# Editing a minibinder against lysozyme

The target was lysozyme.

Target sequence: MKTSDKGIAFLVAHEGVVPGPYRDSVGVWTYGVGHTAAAGAPVPEKMKRGMPADLDAALADAFSVFRRDLVKYEADVNRALSVRSVPQHQFDAAVSFHFNTGAIERANWVNIWRNGRVSQAAQNMVANWRTPAEIIERRRAEADLLASGDYGTKKAAVWPVGANGQISWKPVRTLSQQQILAFMSSPALPDVPGAVTKPPAAPVGFFAWLARLFGAW

Starting binder: SAEAAENAATEAEVAAMILTFPSWSPDQLSAAMAETKANFKRANGKSGSTKIQLRDDPGNKELQRRLRKYKKKRENLADIFDALLAEYESR

Folding the sequences together gives this model.
């Protein structure tokens, strides 16, 4: 199964979006929608600090990275379900839980869920997966989604970031479900191959040529 | 139309630039790919935001024109990137 459009919007609303590299509560450099170097490129430690000059470009990039990262979590949830078929809203709730916790293979609520006791699974999730305290609201929302198909109406905050990697508590933008889906549908290019230990010069005039043809926005 | 003529002229310039890539070093190809991808991300972001604005004002001719322009820029930049990558991988 894959996460639905509503499930994607739900997950992004609970994660939020940071359009530049920031340090999380344990000092790990993070970018976009919960992306770290452990998930691959881009490497947040190597990204330009502070707010991007072009917020729309950064949001499109952040959602492109998120779409790629999400595939792994979907695979893990599908593996935990094995061959069982579940309603879409239950799959979406499980993906959101796993994206936050990484615990789909070890959480007891997943065993209860696979045995068809969905209401009891939702209760077990909220009772046992409460750390830190700030996560409890999200856990209840995930449990409501699992048990009843209630996606809620939460919108995603876009959080500004300073040059020191600190997030400010006032969002610079709030994204609706439709806006999230528009960014998620944007095309992406492959990663650039080659070493980045020494910045090479492009042939003379290439960057000026690009700027002349494509630089007026 | 003037728009079609401008697009054809840009496509011709892109094709001519691509023909020079076999003479470039791997490091030059990689640096060009990075800059081309940065421009692609900008065009992609402008395309996305313009689509959102058009949902709220679908008859707006200026927004329709901007969306066509940003999509065309994105398409040309993807062609440049793909040619750089193909040359890099041929080595």
């Amino acid at each position: 199964m894959k996460t639905s459009d509503k499930g994607i919007a739900f997950l992004v609303a609970h994660e939020g979006v940071v359009p530049g590299p920031y340090r999380d509560s344990v000092g790990v450099w993070t970018y976009g929608v919960g992306h770290t170097a452990a998930a691959g490129a881009p490497v947040p430690e190597k990204m330009k600090r502070g707010m991007p000059a072009d917020l729309d470009a950064a949001l499109a990039d952040a959602f492109s990275v998120f779409r790629r990262d999400l595939v792994k979590y979907e695979a893990d949830v599908n593996r935990a379900l094995s061959v069982r078929s579940v309603p879409q809203h239950q799959f979406d709730a499980a993906v959101s839980f796993h994206f936050n916790t990484g615990a789909i293979e070890r959480a007891n609520w997943v065993n209860i869920w696979r045995n068809g006791r969905v209401s009891q699974a939702a209760q077990n999730m909220v009772a046992n997966w409460r750390t830190p305290a700030e996560i409890i609201e999200r856990r209840r929302a995930e449990a409501d989604l699992l048990a009843s198909g209630d996606y809620g109406t939460k919108k995603a905050a876009v959080w500004p970031v300073g040059a020191n990697g600190q997030i400010s508590w006032k969002p610079v933008r709030t994204l609706s479900q439709q806006q999230i889906l528009a960014f998620m549908s944007s095309p992406a290019l492959p990663d650039v191959p080659g070493a980045v230990t020494k910045p090479p010069a492009a042939p003379v005039g290439f960057f000026a040529w690009l700027a002349r043809l494509f630089g007026a926005w | 139309s003037a728009e079609a003529a401008e697009n054809a002229a840009t496509e011709a310039e892109v094709a001519a630039m691509i023909l020079t890539f076999p003479s470039w070093s791997p490091d030059q190809l990689s640096a060009a790919m990075a800059e081309t991808k940065a421009n692609f991300k900008r065009a992609n972001g402008k395309s996305g935001s313009t689509k959102i604005q058009l949902r709220d004002d679908p008859g707006n001719k200026e927004l329709q024109r901007r969306l066509r322009k940003y999509k065309k820029k994105r398409e040309n930049l993807a062609d440049i990137f793909d040619a750089l990558l193909a040359e890099y991988e041929s080595r």

Every structure and outcome here was computed from predicted models of the binding interface, not measured.

## 1. Variant p.Val14Phe

We began with p.Val14Phe, and computed binding went down. In the binder's first helix, Val14 had rested against the target's Trp209. With phenylalanine there, the complex could not be modelled with confidence. Perhaps the ring was too bulky for the space beside the tryptophan. The starting design remained the current lead.

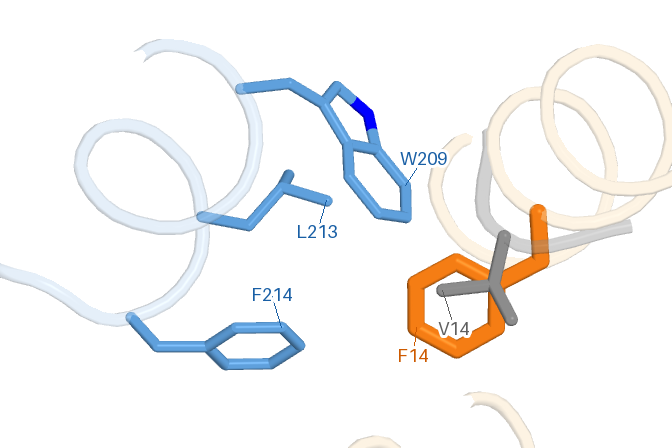
The binder's p.Val14Phe near target Trp209, Leu213 and Phe214, with the old side chain gray, the new one orange and target residues blue. Here and below, any dashes link polar atoms that lie close in one sampled model; the text goes by what most predictions agree on, which may be fewer bonds.

## 2. Variant p.Arg55Lys and p.Tyr70His

Next came p.Arg55Lys with p.Tyr70His, and the ranking hardly moved. Arg55, in the binder's second helix, had hydrogen-bonded to the backbone of target Gln178; lysine simply leaned on that residue. In the third helix, histidine took over tyrosine's contact with target Trp217. Both edits preserved the general chemistry, a positive charge and a flat ring, which may explain the tie. Neither was kept.

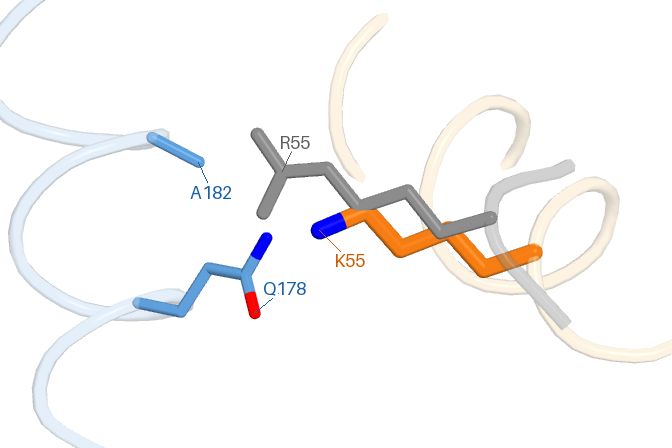
The binder's p.Arg55Lys beside target Gln178 and Ala182.

## 3. Variant p.Ala31Leu and p.Asn76Val

The pair p.Ala31Leu and p.Asn76Val ranked worse and was dropped. Ala31, in the binder's second helix, had nestled against target loop residues Pro200 and Ala202, while Asn76, in the third, had touched target Phe214. No reliable binding mode emerged. Leucine might have crowded the loop, or valine might have suited its helix poorly, but we could not separate the two.

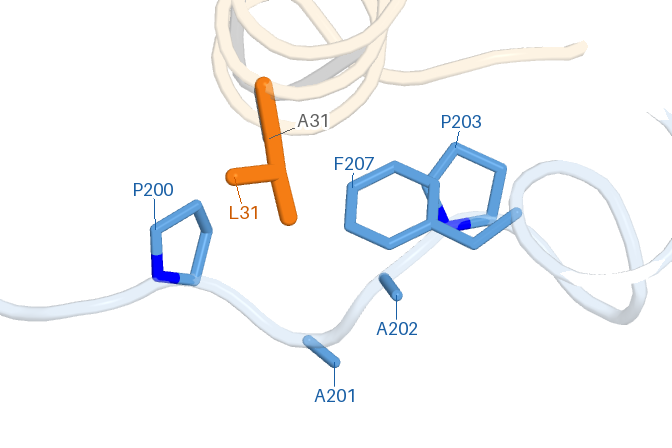
The binder's p.Ala31Leu with target Pro200, Ala202 and their neighbours.

## 4. Variant p.Glu35Asp and p.Asn44Glu

Combining p.Glu35Asp and p.Asn44Glu in the second helix was expected to hurt, so the current lead stood. The binder's Glu35 had lain against target Phe207 and Leu210, and its Asn44 had hydrogen-bonded to the backbone of target Pro187. The variant's placement was uncertain. Aspartate has a shorter reach, and glutamate cannot donate a hydrogen bond as asparagine does; either could have mattered.

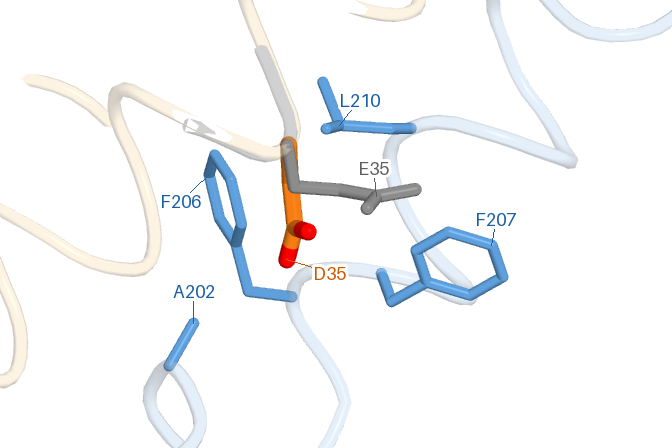
The binder's p.Glu35Asp near target Phe206, Phe207 and Leu210.

## 5. Variant p.Asp27Asn and p.Arg42Tyr

With p.Asp27Asn and p.Arg42Tyr, both in the second helix, computed binding stayed about level. Binder position 27 left target Pro200 and only grazed Ala201. Position 42 traded target Trp217 for Asp54, and the binder's Lys46 also lost Trp217. Apparently those contacts were dispensable, or the new ones compensated. We left both edits behind.

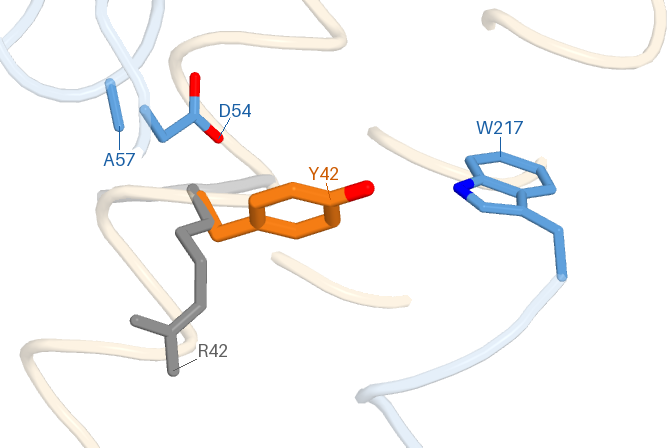
The binder's p.Arg42Tyr among target Asp54, Ala57 and Trp217.

## 6. Variant p.Val14Ser and p.Arg55Gln

Then came p.Val14Ser with p.Arg55Gln, and computed binding went up. The binder's small Ser14 still touched target Trp209. Its Gln55 retained the hydrogen bond to the backbone of target Gln178 and now also lay against that residue.

Nearby, binder Lys51 gained contact with target Ala182 and a hydrogen bond to Ser185, and binder Ile52 reached target Phe183, although binder Ser49 lost its bond to target Asp56. The second helix may have settled more snugly, but neither edit could take sole credit. This became the current lead.

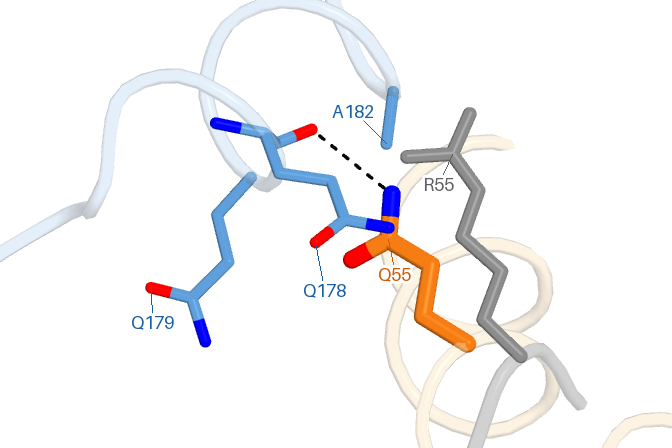
The binder's p.Arg55Gln beside target Gln178, Gln179 and Ala182.

## 7. Variant p.Phe40Glu and p.Tyr88Leu

The variant carrying p.Phe40Glu and p.Tyr88Leu ranked far worse and was discarded. Phe40, in the binder's second helix, had covered target Pro187, Ala188 and Leu189; Tyr88, late in the third, had met target Pro193. No dependable pose was found. A charge against that nonpolar loop would plausibly be costly, though the loss of the tyrosine ring could also have contributed.

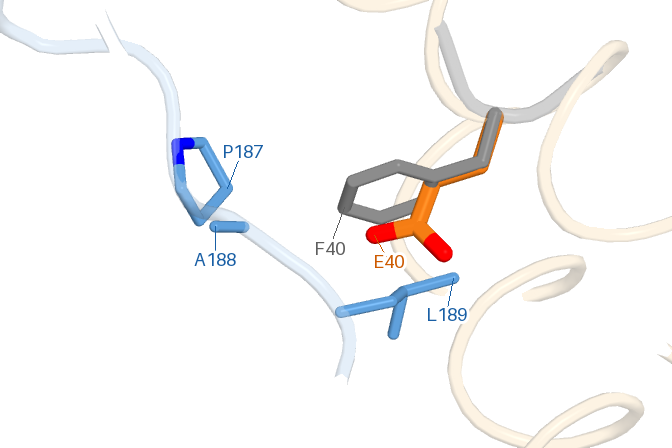
The binder's p.Phe40Glu, laid onto the earlier design's pose, with target Pro187, Ala188 and Leu189.

## 8. Variant p.Ala32Val

On its own, p.Ala32Val was expected to make little difference. Like alanine, valine in the binder's second helix touched target Phe206. Binder Asn44 gained a hydrogen bond to target Ser185, but binder Phe21 lost target Phe206, Ser14 lost Trp209, and Glu13 lost its hydrogen bond to Trp209. The extra bulk seemed to rearrange contacts without net benefit, so alanine stayed.

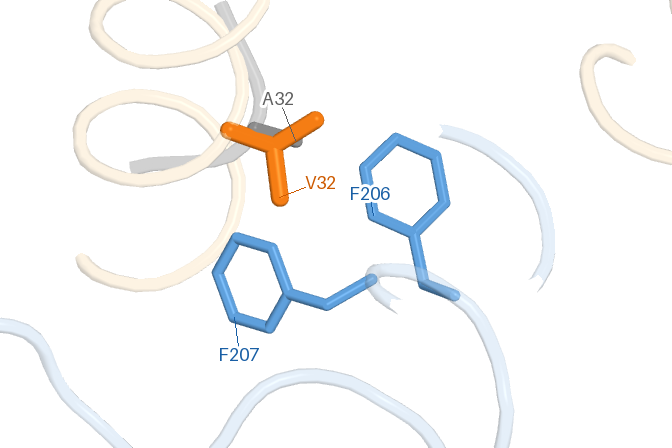
The binder's p.Ala32Val beside target Phe206 and Phe207.

## 9. Variant p.Ser30Gly and p.Tyr88Met

Under p.Ser30Gly and p.Tyr88Met, computed binding went down. Ser30, in the binder's second helix, had hydrogen-bonded to the backbone of target Pro193; glycine, lacking a hydroxyl, only brushed Val192. Met88 still met Pro193. Farther along the same target loop, binder Phe40 lost Pro187 and Ala188, and binder Asn44 lost Ser186. Together the edits appeared to loosen the hold on this loop, and neither went forward.

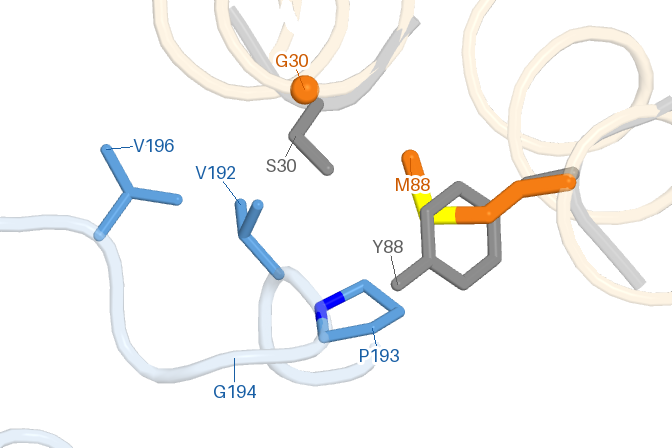
The binder's p.Ser30Gly and p.Tyr88Met near target Val192, Pro193, Gly194 and Val196.

## 10. Variant p.Ser14Val and p.Gln28Phe

Pairing p.Ser14Val with p.Gln28Phe gave a variant that ranked better. The binder's restored Val14 touched target Trp209, just as serine had. Early in the second helix, Gln28 had reached only target Pro203, whereas phenylalanine spread across Pro200, Ala201 and Pro203. Aromatic faces pack well against prolines, making this a plausible source of the gain, though it was never tested alone. Both edits entered the current lead.

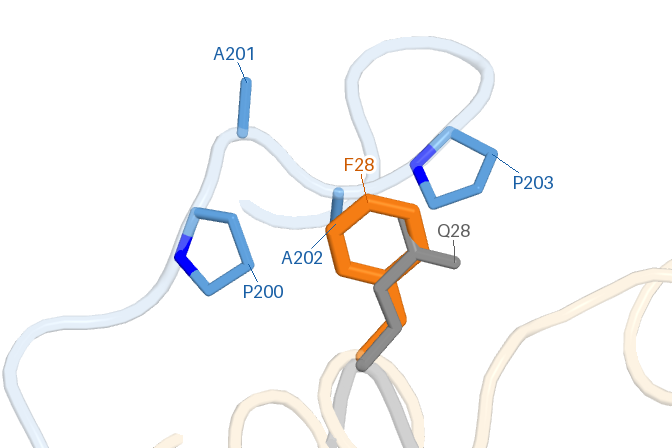
The binder's p.Gln28Phe against target Pro200, Ala201, Ala202 and Pro203.

## 11. Variant p.Gly48Val

The single edit p.Gly48Val was expected to help. Gly48, in the binder's second helix, had scarcely reached Ala182 and Phe183 on a target helix; valine made contact with both, probably filling a nonpolar gap. Binder Ser49 also regained its hydrogen bond to target Asp56.

There were costs: binder Lys51 lost target Ala182 and Ser185, and binder Gln55 lost its bond to the backbone of target Gln178. The new contacts seemingly outweighed them, and this became the current lead.

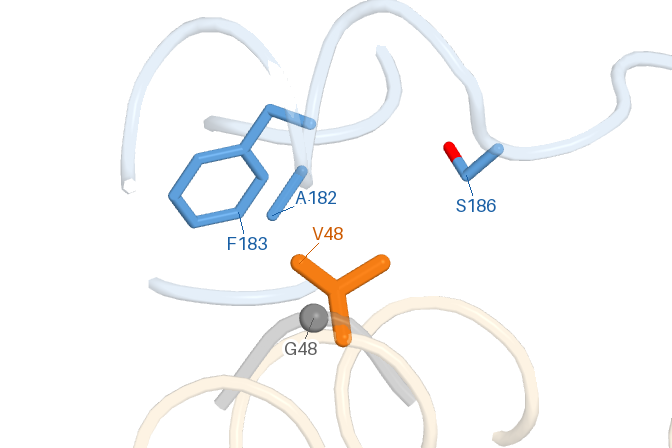
The binder's p.Gly48Val beside target Ala182, Phe183 and Ser186.

## 12. Variant p.Gln55Leu and p.Asp82Tyr

For p.Gln55Leu with p.Asp82Tyr, the ranking was essentially unchanged. The binder's Leu55 leaned on target Gln178 as glutamine had. In the third helix, Asp82 had only skimmed target Leu189, while tyrosine lay against both Leu189 and Pro190. The contacts did not explain why that added packing brought no gain. The current lead stayed.

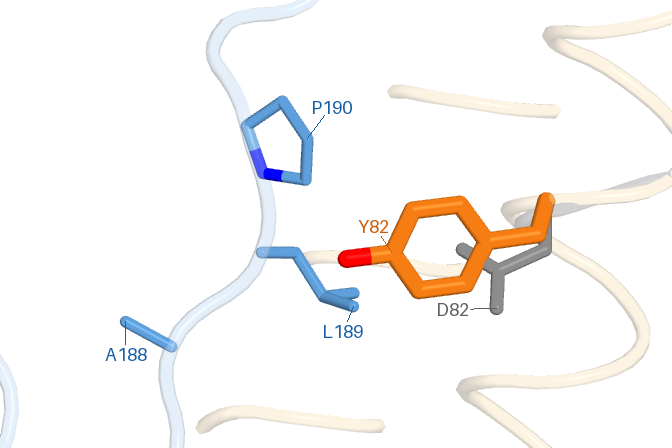
The binder's p.Asp82Tyr near target Ala188, Leu189 and Pro190.

## 13. Variant p.Val48Arg and p.Ile80Met

With p.Val48Arg and p.Ile80Met, computed binding went down sharply, and both were set aside. The binder's Val48 had sat against target Ala182 and Phe183, and its Ile80, in the third helix, against target Phe206, Trp209 and Phe214. The new complex could not be placed with any certainty. A long, charged arginine seemed ill suited to valine's nonpolar niche, but flexible methionine might also have fitted the aromatic cluster poorly.

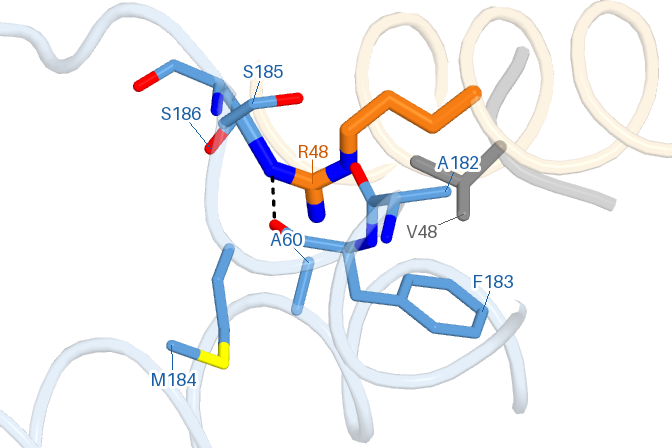
The binder's p.Val48Arg among target Ala60, Ala182, Phe183 and Ser186.

## 14. Variant p.Ile52Gln and p.Leu77Ile

The edits p.Ile52Gln and p.Leu77Ile together ranked worse and were not retained. In the binder's second helix, Gln52 kept target Gln179 and Ala182 and added a hydrogen bond to the backbone of Gln179, but lost Phe183. In the third helix, Leu77 had touched target Phe214; isoleucine, which branches nearer the backbone, held no stable contact. Binder Asn39 gained target Leu210, while binder Gln55 lost target Gln178. The gains seemingly could not repay the lost packing on two aromatic rings.

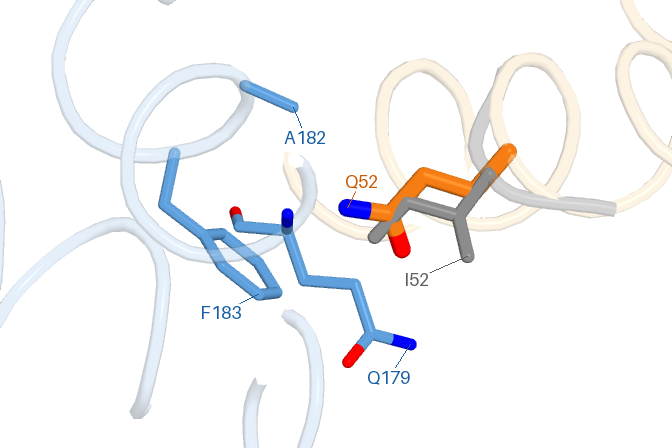
The binder's p.Ile52Gln beside target Gln179, Ala182 and Phe183.

## 15. Variant p.Glu13Trp and p.Ile80Arg

Introducing p.Glu13Trp with p.Ile80Arg was expected to hurt. In the binder's first helix, Glu13 had supplied a salt bridge to target Arg212, a hydrogen bond to Trp209 and contact with Leu213; tryptophan exchanged all this for Phe214. Binder Arg80 touched target Phe214 and hydrogen-bonded to its backbone, but gave up Phe206 and Trp209.

The binder also shifted. Its Thr20, Trp24 and Asp27 found target Phe207, Ala211 and Pro200, respectively, while its Thr10, Val14 and Met17 lost Phe214, Trp209 and Phe206. Both edits probably disturbed the fit around the aromatic cluster, and neither was kept.

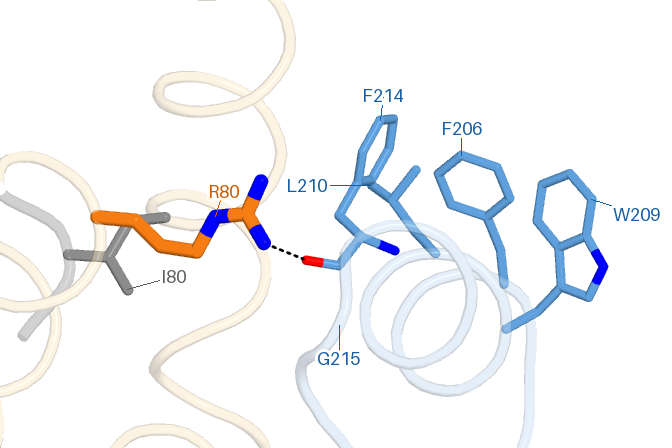
The binder's p.Ile80Arg near target Phe206, Trp209, Leu210 and Phe214.

## What the predictions favored

The best design was variant 11, carrying p.Gln28Phe, p.Gly48Val and p.Arg55Gln. It ranked far better than the start, and its interface was predicted with confidence.

Final binder: SAEAAENAATEAEVAAMILTFPSWSPDFLSAAMAETKANFKRANGKSVSTKIQLQDDPGNKELQRRLRKYKKKRENLADIFDALLAEYESR

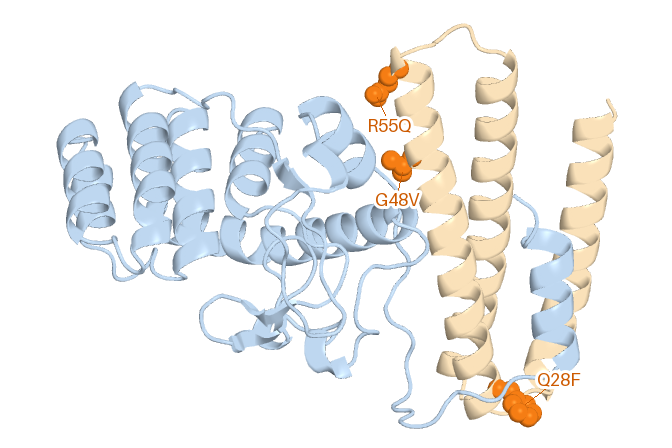
The final complex, with the target pale blue, the binder pale orange and side chains that differ from the start as orange spheres.

The predictions favored nonpolar cover for the target's Phe206, Trp209 and Phe214, supplied by binder residues including Val14, Met17, Leu77 and Ile80. Along the target's proline-rich loop, they favored rings at binder positions 28, 40 and 88, with a small residue at 31. Against target Ala182 and Phe183, they favored the branched hydrophobic side chains of Val48 and Ile52, and Val48 was the only gain traced to a single edit.

Polar groups belonged where they had partners: binder Glu13, Lys37 and Lys41 formed salt bridges with target Arg212, Asp191 and Asp61, respectively, and binder Ser30 and Asn44 bonded to the loop's backbone. Binder position 55 appeared tolerant.

The predictions argued against a bulky ring at binder position 14 and, on the evidence of paired edits only, against charges at 40, 48 and 80 or trading aromatic packing for a hydrogen bond.